# Shaping an antibody against a DUF504 protein

The target is a DUF504 domain-containing protein from the archaeal family Pyrodictiaceae, and its sequence here may cover just one domain. The binding site spans several strands and an adjoining loop, mixing hydrophobic and charged side chains.

Target sequence: MCTRVIVGRKRGVIEEQLRRIIYGNKCLNCTILVVDRARTVGYREIPASVIVKVTQSYLVLKDGTIIPLHRILCIKDERGNIIWKR

Starting antibody Fv: VH: QVQLVQSGAEVKKPGSSVKVSCKASGGTSKFPVDSWVRQAPGQGLEWMGGILFVLGIANYAQKFQGRVTITADESTSTAYMELSSLRSEDTAVYYCARHLAIKRGGIIYITLALGIWGQGTTVTVSS VL: QSALTQPASVSASPGQSITISCTGTSSDVGDLDYASWYQQHPGKAPKLLIFDVSNRPSGVSHRFSGSKSGNTASLTISGLQAEDEADYYCASPDEDDKLVFGTGTKVTVL

Backbone model:
């Protein structure tokens, strides 16, 4: 039930978007919506500012938390525009 | 500070449909999640379903599967619940409610608890 | 239909404490680690009192507390006041994040 490509982006491009946000400073105030890892449904809003590392499989938060990329549902900028959507 | 304002009371005949709206104001939730809950006269609370606005993904109680449709319009901050094939036992007050979000360690957790409730919409089904 | 079981009514005098139970009636009925509690006065919408078993949202009196033991969640109202006379509901999500409400408890202040 996760989304399909909406804005012409293919599945699997999320790492590229995250790298642009985190390493390219393209959206310092972006917010990333993820499925809560402790539950199959439930959500977390993760500000881009707490992400310190992006790999091909996961992202790492300042507190050491690991979030697999497949749990990311949507990224919005500070104005509410959708940057990426599953 | 979010407020949920629902559409007005409705009187309906059996077999028809009703669509109740729920407009959010005052809040700045980036990823709203709303639920619909009903309460028949003198009865308890009954969860009907919920929706994640950004993806349009709705989750329905089994009892209402096939009769209820929950939608959302992010641009107007409005959720809708439509119940079809109405029966007299569908007479109830229908509530929308915003899921509670809590901030912990810079991260916002959108919980399954219902933090803010609309005022309710009375739907009466009679012949 | 699955429901969480609550006593139909509880009564006590002002100043006393009461506890309302909320028990799963079958396996997979509600995950009580995420139990929430709601207060409803007549003619009014419900109000969230407790989420995630024991947490109070901002603005909720410290007289309300929640706990869990085994397959039972509990709401305790200490220092009972006339305004506490209302209906109380527990709720928890099932494994598919569908909310299940309890049967409701009418609290009467004597």
């Amino acid at each position: 039930m996760c989304t399909r490509v909406i804005v012409g982006r293919k599945r699997g491009v999320i790492e590229e978007q995250l790298r642009r946000i985190i390493y390219g400073n393209k959206c310092l105030n972006c917010t990333i919506l993820v499925v809560d890892r402790a539950r199959t449904v439930g959500y977390r809003e993760i500000p881009a500012s707490v992400i310190v590392k992006v790999t091909q499989s996961y992202l790492v938060l300042k507190d050491g938390t690991i979030i697999p990329l497949h749990r990311i549902l949507c990224i919005k900028d500070e104005r509410g525009n959708i940057i990426w959507k599953r | 500070q979010v407020q949920l304002v629902q559409s007005g009371a409705e009187v309906k005949k059996p077999g028809s449909s009703v669509k109740v709206s729920c407009k959010a104001s005052g809040g700045t939730s980036k990823f709203p999640v709303d639920s619909w809950v009903r309460q028949a006269p003198g009865q308890g609370l009954e969860w009907m379903g919920g929706i994640l606005f950004v993806l349009g993904i709705a989750n329905y109680a089994q009892k209402f599967q096939g009769r209820v449709t929950i939608t959302a319009d992010e641009s107007t901050s409005t959720a809708y619940m439509e119940l079809s094939s109405l029966r007299s036992e569908d007479t109830a007050v229908y509530y929308c409610a915003r899921h509670l979000a809590i901030k912990r360690g810079g991260i916002i957790y959108i919980t399954l608890a219902l933090g803010i409730w609309g005022q309710g919409t009375t739907v009466t089904v009679s012949s | 239909q699955s429901a969480l079981t609550q006593p139909a009514s509880v009564s006590a005098s002002p100043g006393q404490s009461i506890t309302i139970s909320c028990t799963g009636t079958s396996s997979d009925v509600g995950d009580l680690d995420y139990a929430s509690w709601y207060q409803q006065h007549p003619g009014k919408a419900p109000k969230l009192l407790i989420f995630d078993v024991s947490n109070r949202p901002s603005g909720v009196s410290h007289r309300f507390s929640g706990s869990k033991s085994g397959n039972t969640a509990s709401l305790t109202i200490s220092g009972l006041q006339a305004e506490d006379e209302a209906d109380y509901y527990c709720a928890s999500p099932d494994e598919d994040d569908k909310l299940v409400f309890g049967t409701g408890t009418k609290v009467t202040v004597l």

Every structure and binding outcome described here is computed rather than measured. H: and L: mark the antibody's heavy and light chains, target residues have no prefix, and numbering is sequential along each chain. Each candidate is made from, and compared with, the best design so far, called the reference.

## The strand faces and edge

In CDR-H3, H:I107 rests against R44. What does H:I107T do? Computed binding goes up, and this candidate becomes the reference. Threonine keeps R44 and also reaches I46, so a smaller, partly polar side chain may suit this spot beside an arginine.

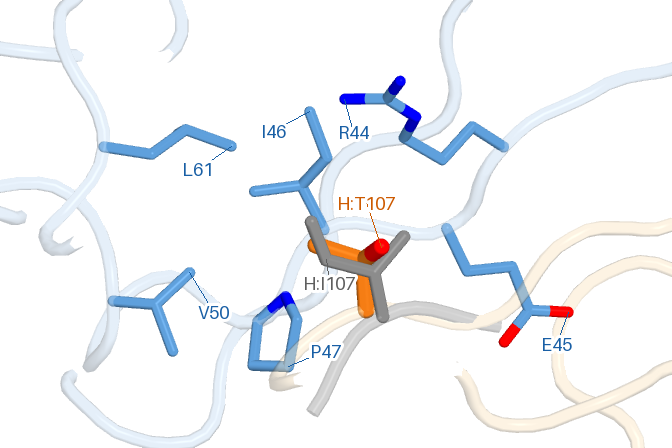
H:I107T near R44, E45 and I46, with the old side chain gray, the new one orange and target residues blue. These views use one predicted model apiece and draw its polar contacts as dashes; the text counts only contacts that most of the models share.

H:F31 in CDR-H1 nestles among T31, L33, E45, C74 and K76, while L:D31 in CDR-L1 forms a salt bridge with R39. What follows from H:F31L with L:D31N? Computed binding goes down sharply. No reliable pose emerges, so contacts cannot show whether losing the ring or the charge is responsible.

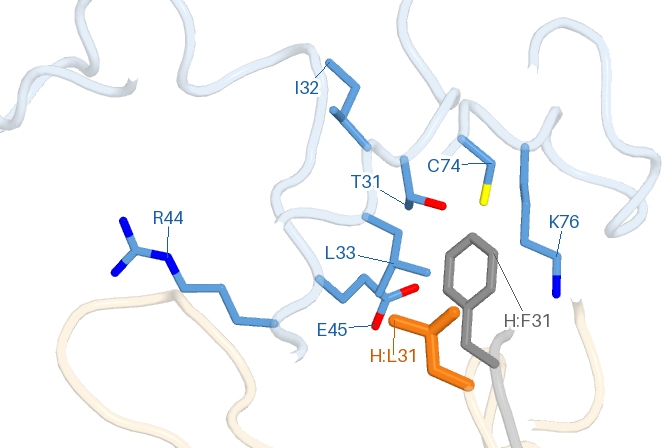
H:F31L among T31, L33, E45, C74 and K76.

H:I110 in CDR-H3 pairs its backbone with that of Y43 and leans on Y43 and E45. How does H:I110Q fare? Computed binding drops. Glutamine preserves the backbone pairing but trades packing against E45 for a hydrogen bond, which may not repay the cost of burying a polar group.

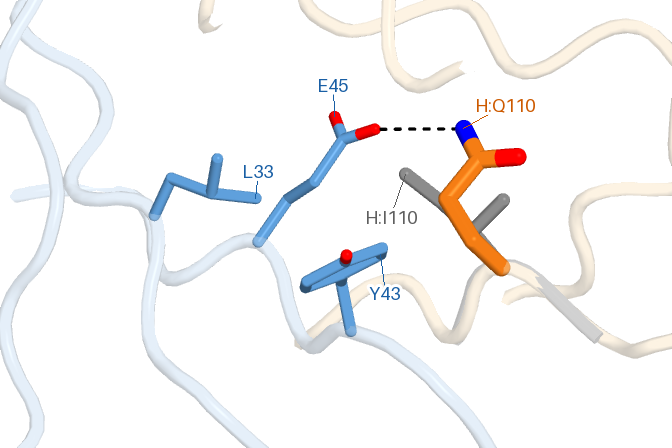
H:I110Q beside L33, Y43 and E45.

H:K30 in CDR-H1 touches T31, bonds through its backbone to K76, and hydrogen-bonds to the backbones of D77 and E78. What if H:K30E reverses its charge? Computed binding goes down. Only the K76 bond survives, plausibly because glutamate cannot donate lysine's hydrogen bonds and faces acidic neighbours.

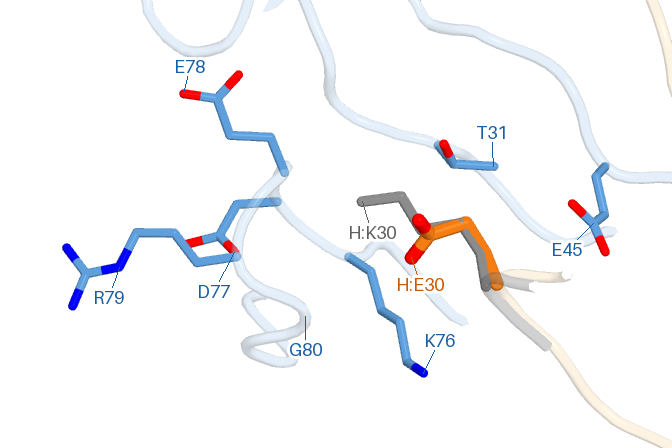
H:K30E near T31, K76, D77 and E78.

## The target loop and the rim

H:L112 in CDR-H3 lies against V41, whereas L:D94 in CDR-L3 has no lasting target contact. Where does H:L112D with L:D94L lead? Computed binding rises, and both replacements enter the reference. The new aspartate only grazes T40 and V41, the new leucine finds no partner, and light-chain contacts with V41 are lost. These contacts do not explain the gain.

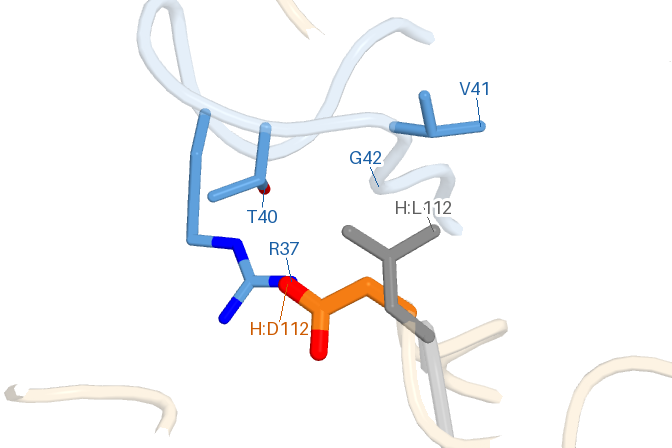
H:L112D beside R37, T40, V41 and G42.

Neither H:I57 in CDR-H2 nor H:R104 in CDR-H3 steadily engages the target. Do H:I57R and H:R104K together matter? Computed binding holds about level, so the reference stays. The new arginine merely brushes L73 and the lysine remains free, consistent with peripheral positions.

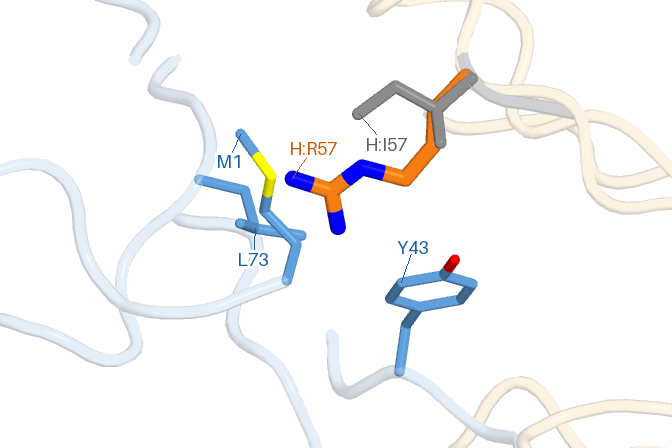
H:I57R with M1, Y43 and L73.

## Around Y43 and E45

H:F53 in CDR-H2 lacks a steady partner, while H:I110 lies along Y43 and E45. What comes of H:F53T with H:I110F? Computed binding falls steeply. Phenylalanine retains the old contacts and adds a backbone hydrogen bond to R39, but H:V54 loses C74. The ring may fit awkwardly, or threonine may unsettle CDR-H2; this candidate cannot separate the two.

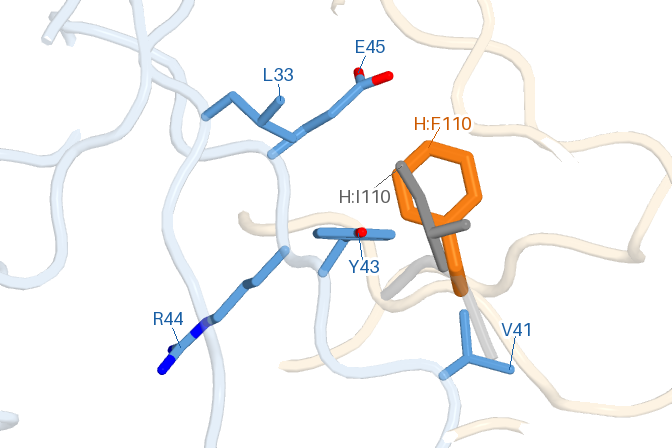
H:I110F near L33, V41, Y43 and E45.

H:L52 in CDR-H2 spans L33 and Y43, and L:V29 in CDR-L1 makes no consistent target contact. What about H:L52V with L:V29D? Computed binding goes far down. The shorter valine reaches only Y43, while H:V33 loses Y43 and H:L55 loses K85. Looser hydrophobic packing is a plausible cause, although the new light-chain charge could also disturb its own loop.

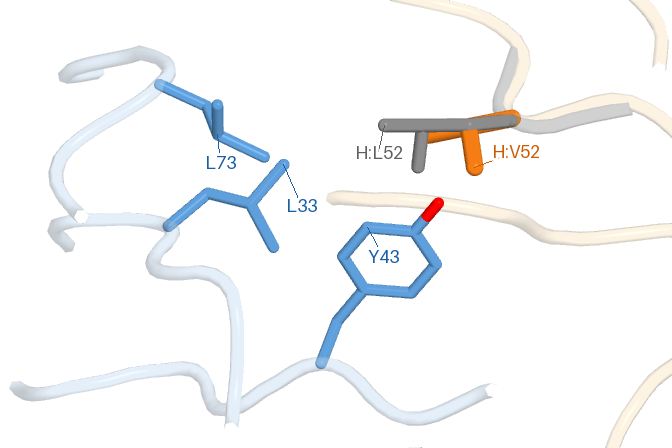
H:L52V beside L33, Y43 and L73.

H:I108 in CDR-H3 both rests on E45 and pairs with its backbone. How does the interface respond to H:I108S? Computed binding declines. Both contacts persist, though H:K30 slips off T31. Isoleucine's bulk and preference for strand geometry may support this pairing better than serine can.

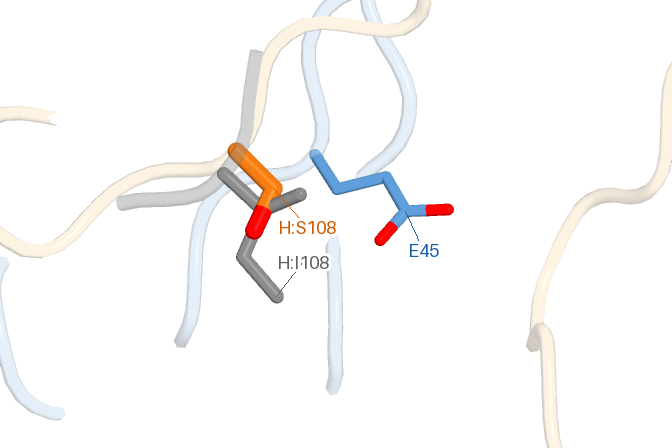
H:I108S next to E45.

## The flanks of the site

H:G106 in CDR-H3 just skims P47 and V50. What does a large ring, H:G106W, do here? Computed binding is essentially unchanged, and the replacement is not kept. Tryptophan settles against P47, V50, K62 and D63, but the loss of glycine's backbone freedom may offset the added surface.

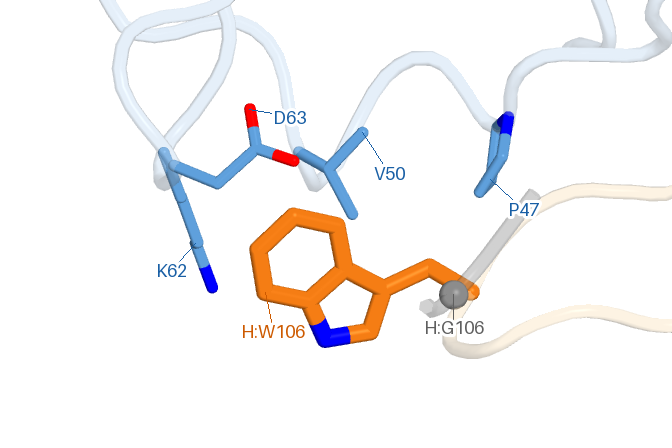
H:G106W with P47, V50, K62 and D63.

H:L55 in CDR-H2 contacts L73 and K85, and L:P93 in CDR-L3 meets T40. What is the effect of H:L55A with L:P93Q? There is little movement in computed binding, and the reference stands. Alanine lets go of the target, while glutamine hydrogen-bonds to T40 and its backbone. A loss and a gain may cancel, or both may be minor.

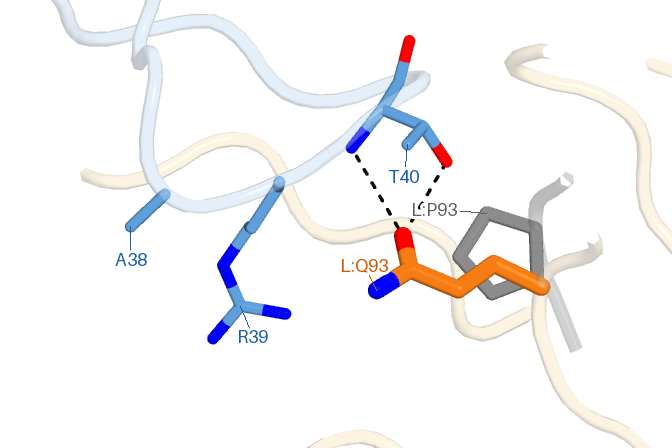
L:P93Q beside A38, R39 and T40.

## The patch beneath CDR-H1

H:F31 covers the patch around T31, L33 and C74, while H:D112 lightly meets T40 and V41. How do H:F31W and H:D112S fare together? Computed binding goes down. Tryptophan misses T31, serine only grazes V41, and contacts from H:V54 to C74 and H:I110 to E45 disappear. The larger ring may displace its neighbours, though removing the charge could contribute.

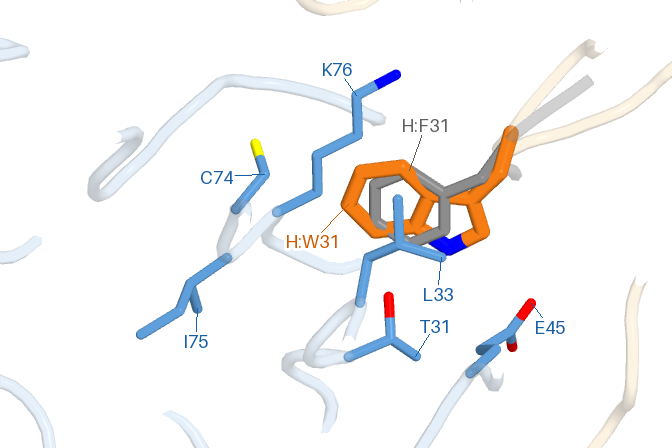
H:F31W among T31, L33, E45, C74 and K76.

What if the same phenylalanine, over T31, L33 and C74, is replaced alone by H:F31H? The drop in computed binding is large. Histidine gains hydrogen bonds to E45 but gives up T31 and C74, suggesting that hydrophobic coverage matters more here than polar bonding.

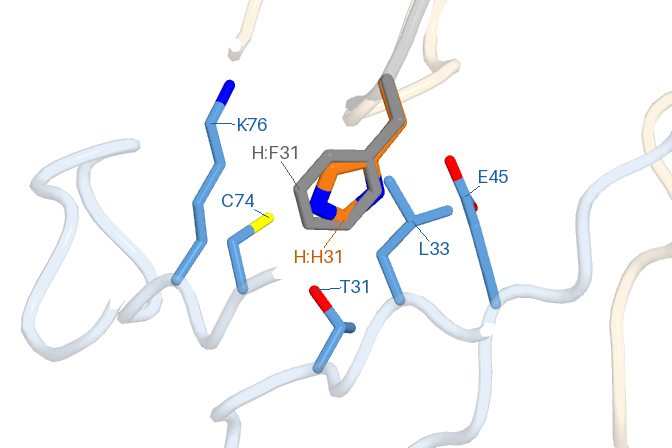
H:F31H with T31, L33, E45, C74 and K76.

H:K30 touches T31 and bonds to K76, beside the patch under H:F31. What happens with H:K30G plus H:F31W? Computed binding plunges. Glycine keeps the backbone bond, but neither new residue reaches T31. The salt bridge from framework residue H:E74 to K76 also goes, as does H:I110's contact with E45. A looser loop carrying a bulkier ring may seat poorly.

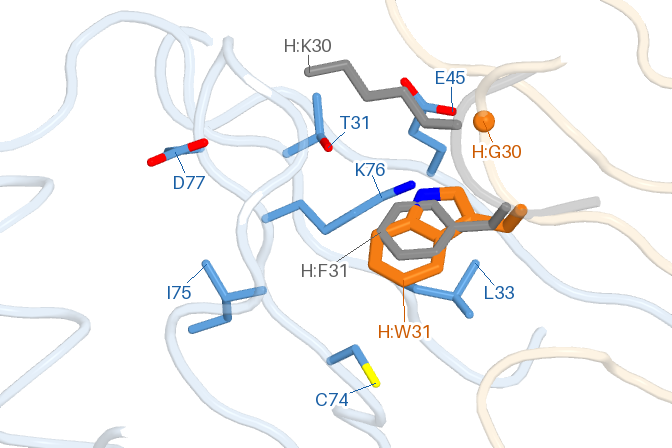
H:K30G and H:F31W near T31, L33, E45 and K76.

## CDR-H3 and the light chain around R39

H:R104 has no regular target partner, and L:D97 in CDR-L3 sits against T40. Where do H:R104K and L:D97K take the design? Computed binding goes up, making this the reference. H:K104 stays free, L:K97 brushes V35, T40 and V41, and L:L99 now meets V41. The earlier level result involving H:R104K hints at a light-chain effect, but neither replacement is tested alone.

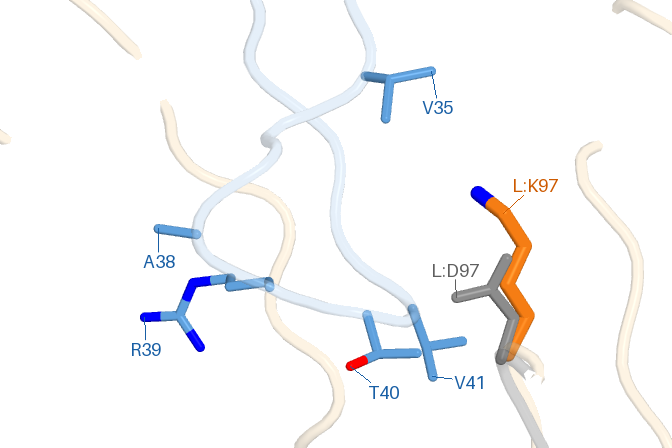
L:D97K near V35, T40 and V41.

H:F31 on its patch and H:I108 on the strand edge both touch E45. What does H:F31W with H:I108V bring? Computed binding goes down heavily. Valine keeps the E45 contacts, but tryptophan again misses T31 and H:I110 again loses E45. R39 also parts from H:T111 and from a salt bridge with H:D112. The recurring losses cast suspicion on tryptophan without isolating it.

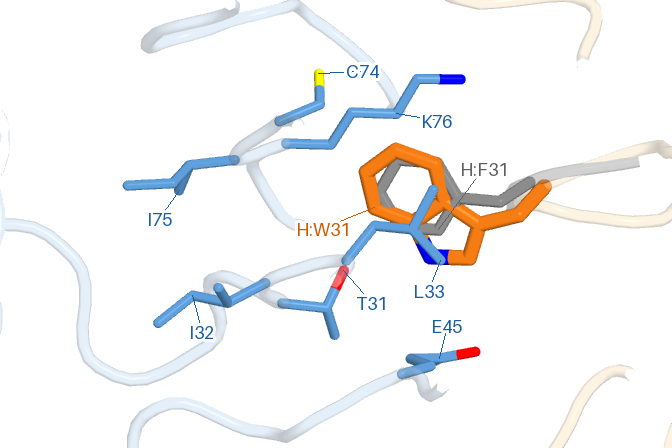
H:F31W beside T31, L33, E45, C74 and K76.

L:Y34 in CDR-L1 lies over A38 and R39 and hydrogen-bonds to the A38 backbone, while L:K98 in CDR-L3 skims V41. What results from L:Y34D with L:K98Q? Computed binding falls. The new aspartate forms a salt bridge with R39 as H:D112 loses its own, and glutamine only grazes T40 and V41. The candidate may be sacrificing tyrosine's contacts merely to move a charge pair.

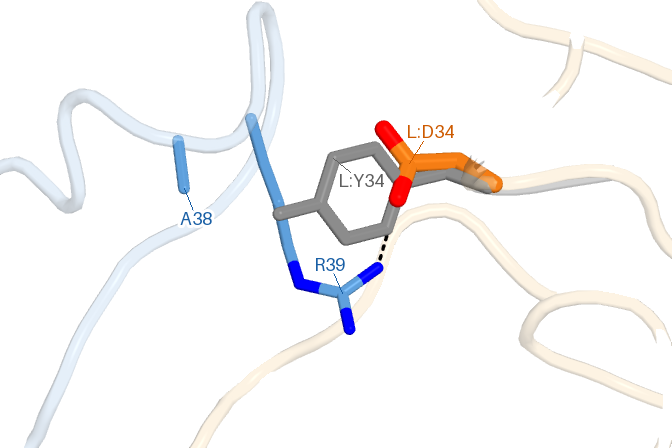
L:Y34D next to A38 and R39.

## The interface as a whole

The best design carries H:R104K, H:I107T, H:L112D, L:D94L and L:D97K. Its computed binding is far above that of the starting antibody, and its interface is predicted with confidence.

Final sequences: VH: QVQLVQSGAEVKKPGSSVKVSCKASGGTSKFPVDSWVRQAPGQGLEWMGGILFVLGIANYAQKFQGRVTITADESTSTAYMELSSLRSEDTAVYYCARHLAIKKGGTIYITDALGIWGQGTTVTVSS VL: QSALTQPASVSASPGQSITISCTGTSSDVGDLDYASWYQQHPGKAPKLLIFDVSNRPSGVSHRFSGSKSGNTASLTISGLQAEDEADYYCASPLEDKKLVFGTGTKVTVL

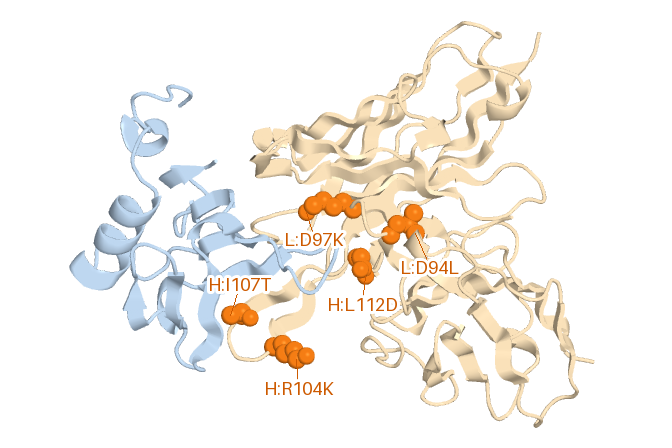
The final complex, with the target pale blue, the binder pale orange and side chains that differ from the start as orange spheres.

The predictions favor closely fitted hydrophobic side chains over L33, Y43 and C74: phenylalanine at H:31 and probably leucine at H:52, with lysine at H:30 alongside. They also favor CDR-H3 pairing its backbone with Y43 and E45, with isoleucines at H:108 and H:110 and a small, polar threonine at H:107 beside R44. Around R39, the preferred model places the acidic H:D112 and L:D52 and the ring of L:Y34, although their separate contributions are untested.

The predictions argue against polar replacements at H:31, H:108 and H:110, and against a negative charge at H:30. Every candidate that changes H:F31 lowers computed binding, while extra bulk at H:106 brings no clear gain. In these models, a new hydrogen bond or salt bridge is rarely worth the packing it displaces.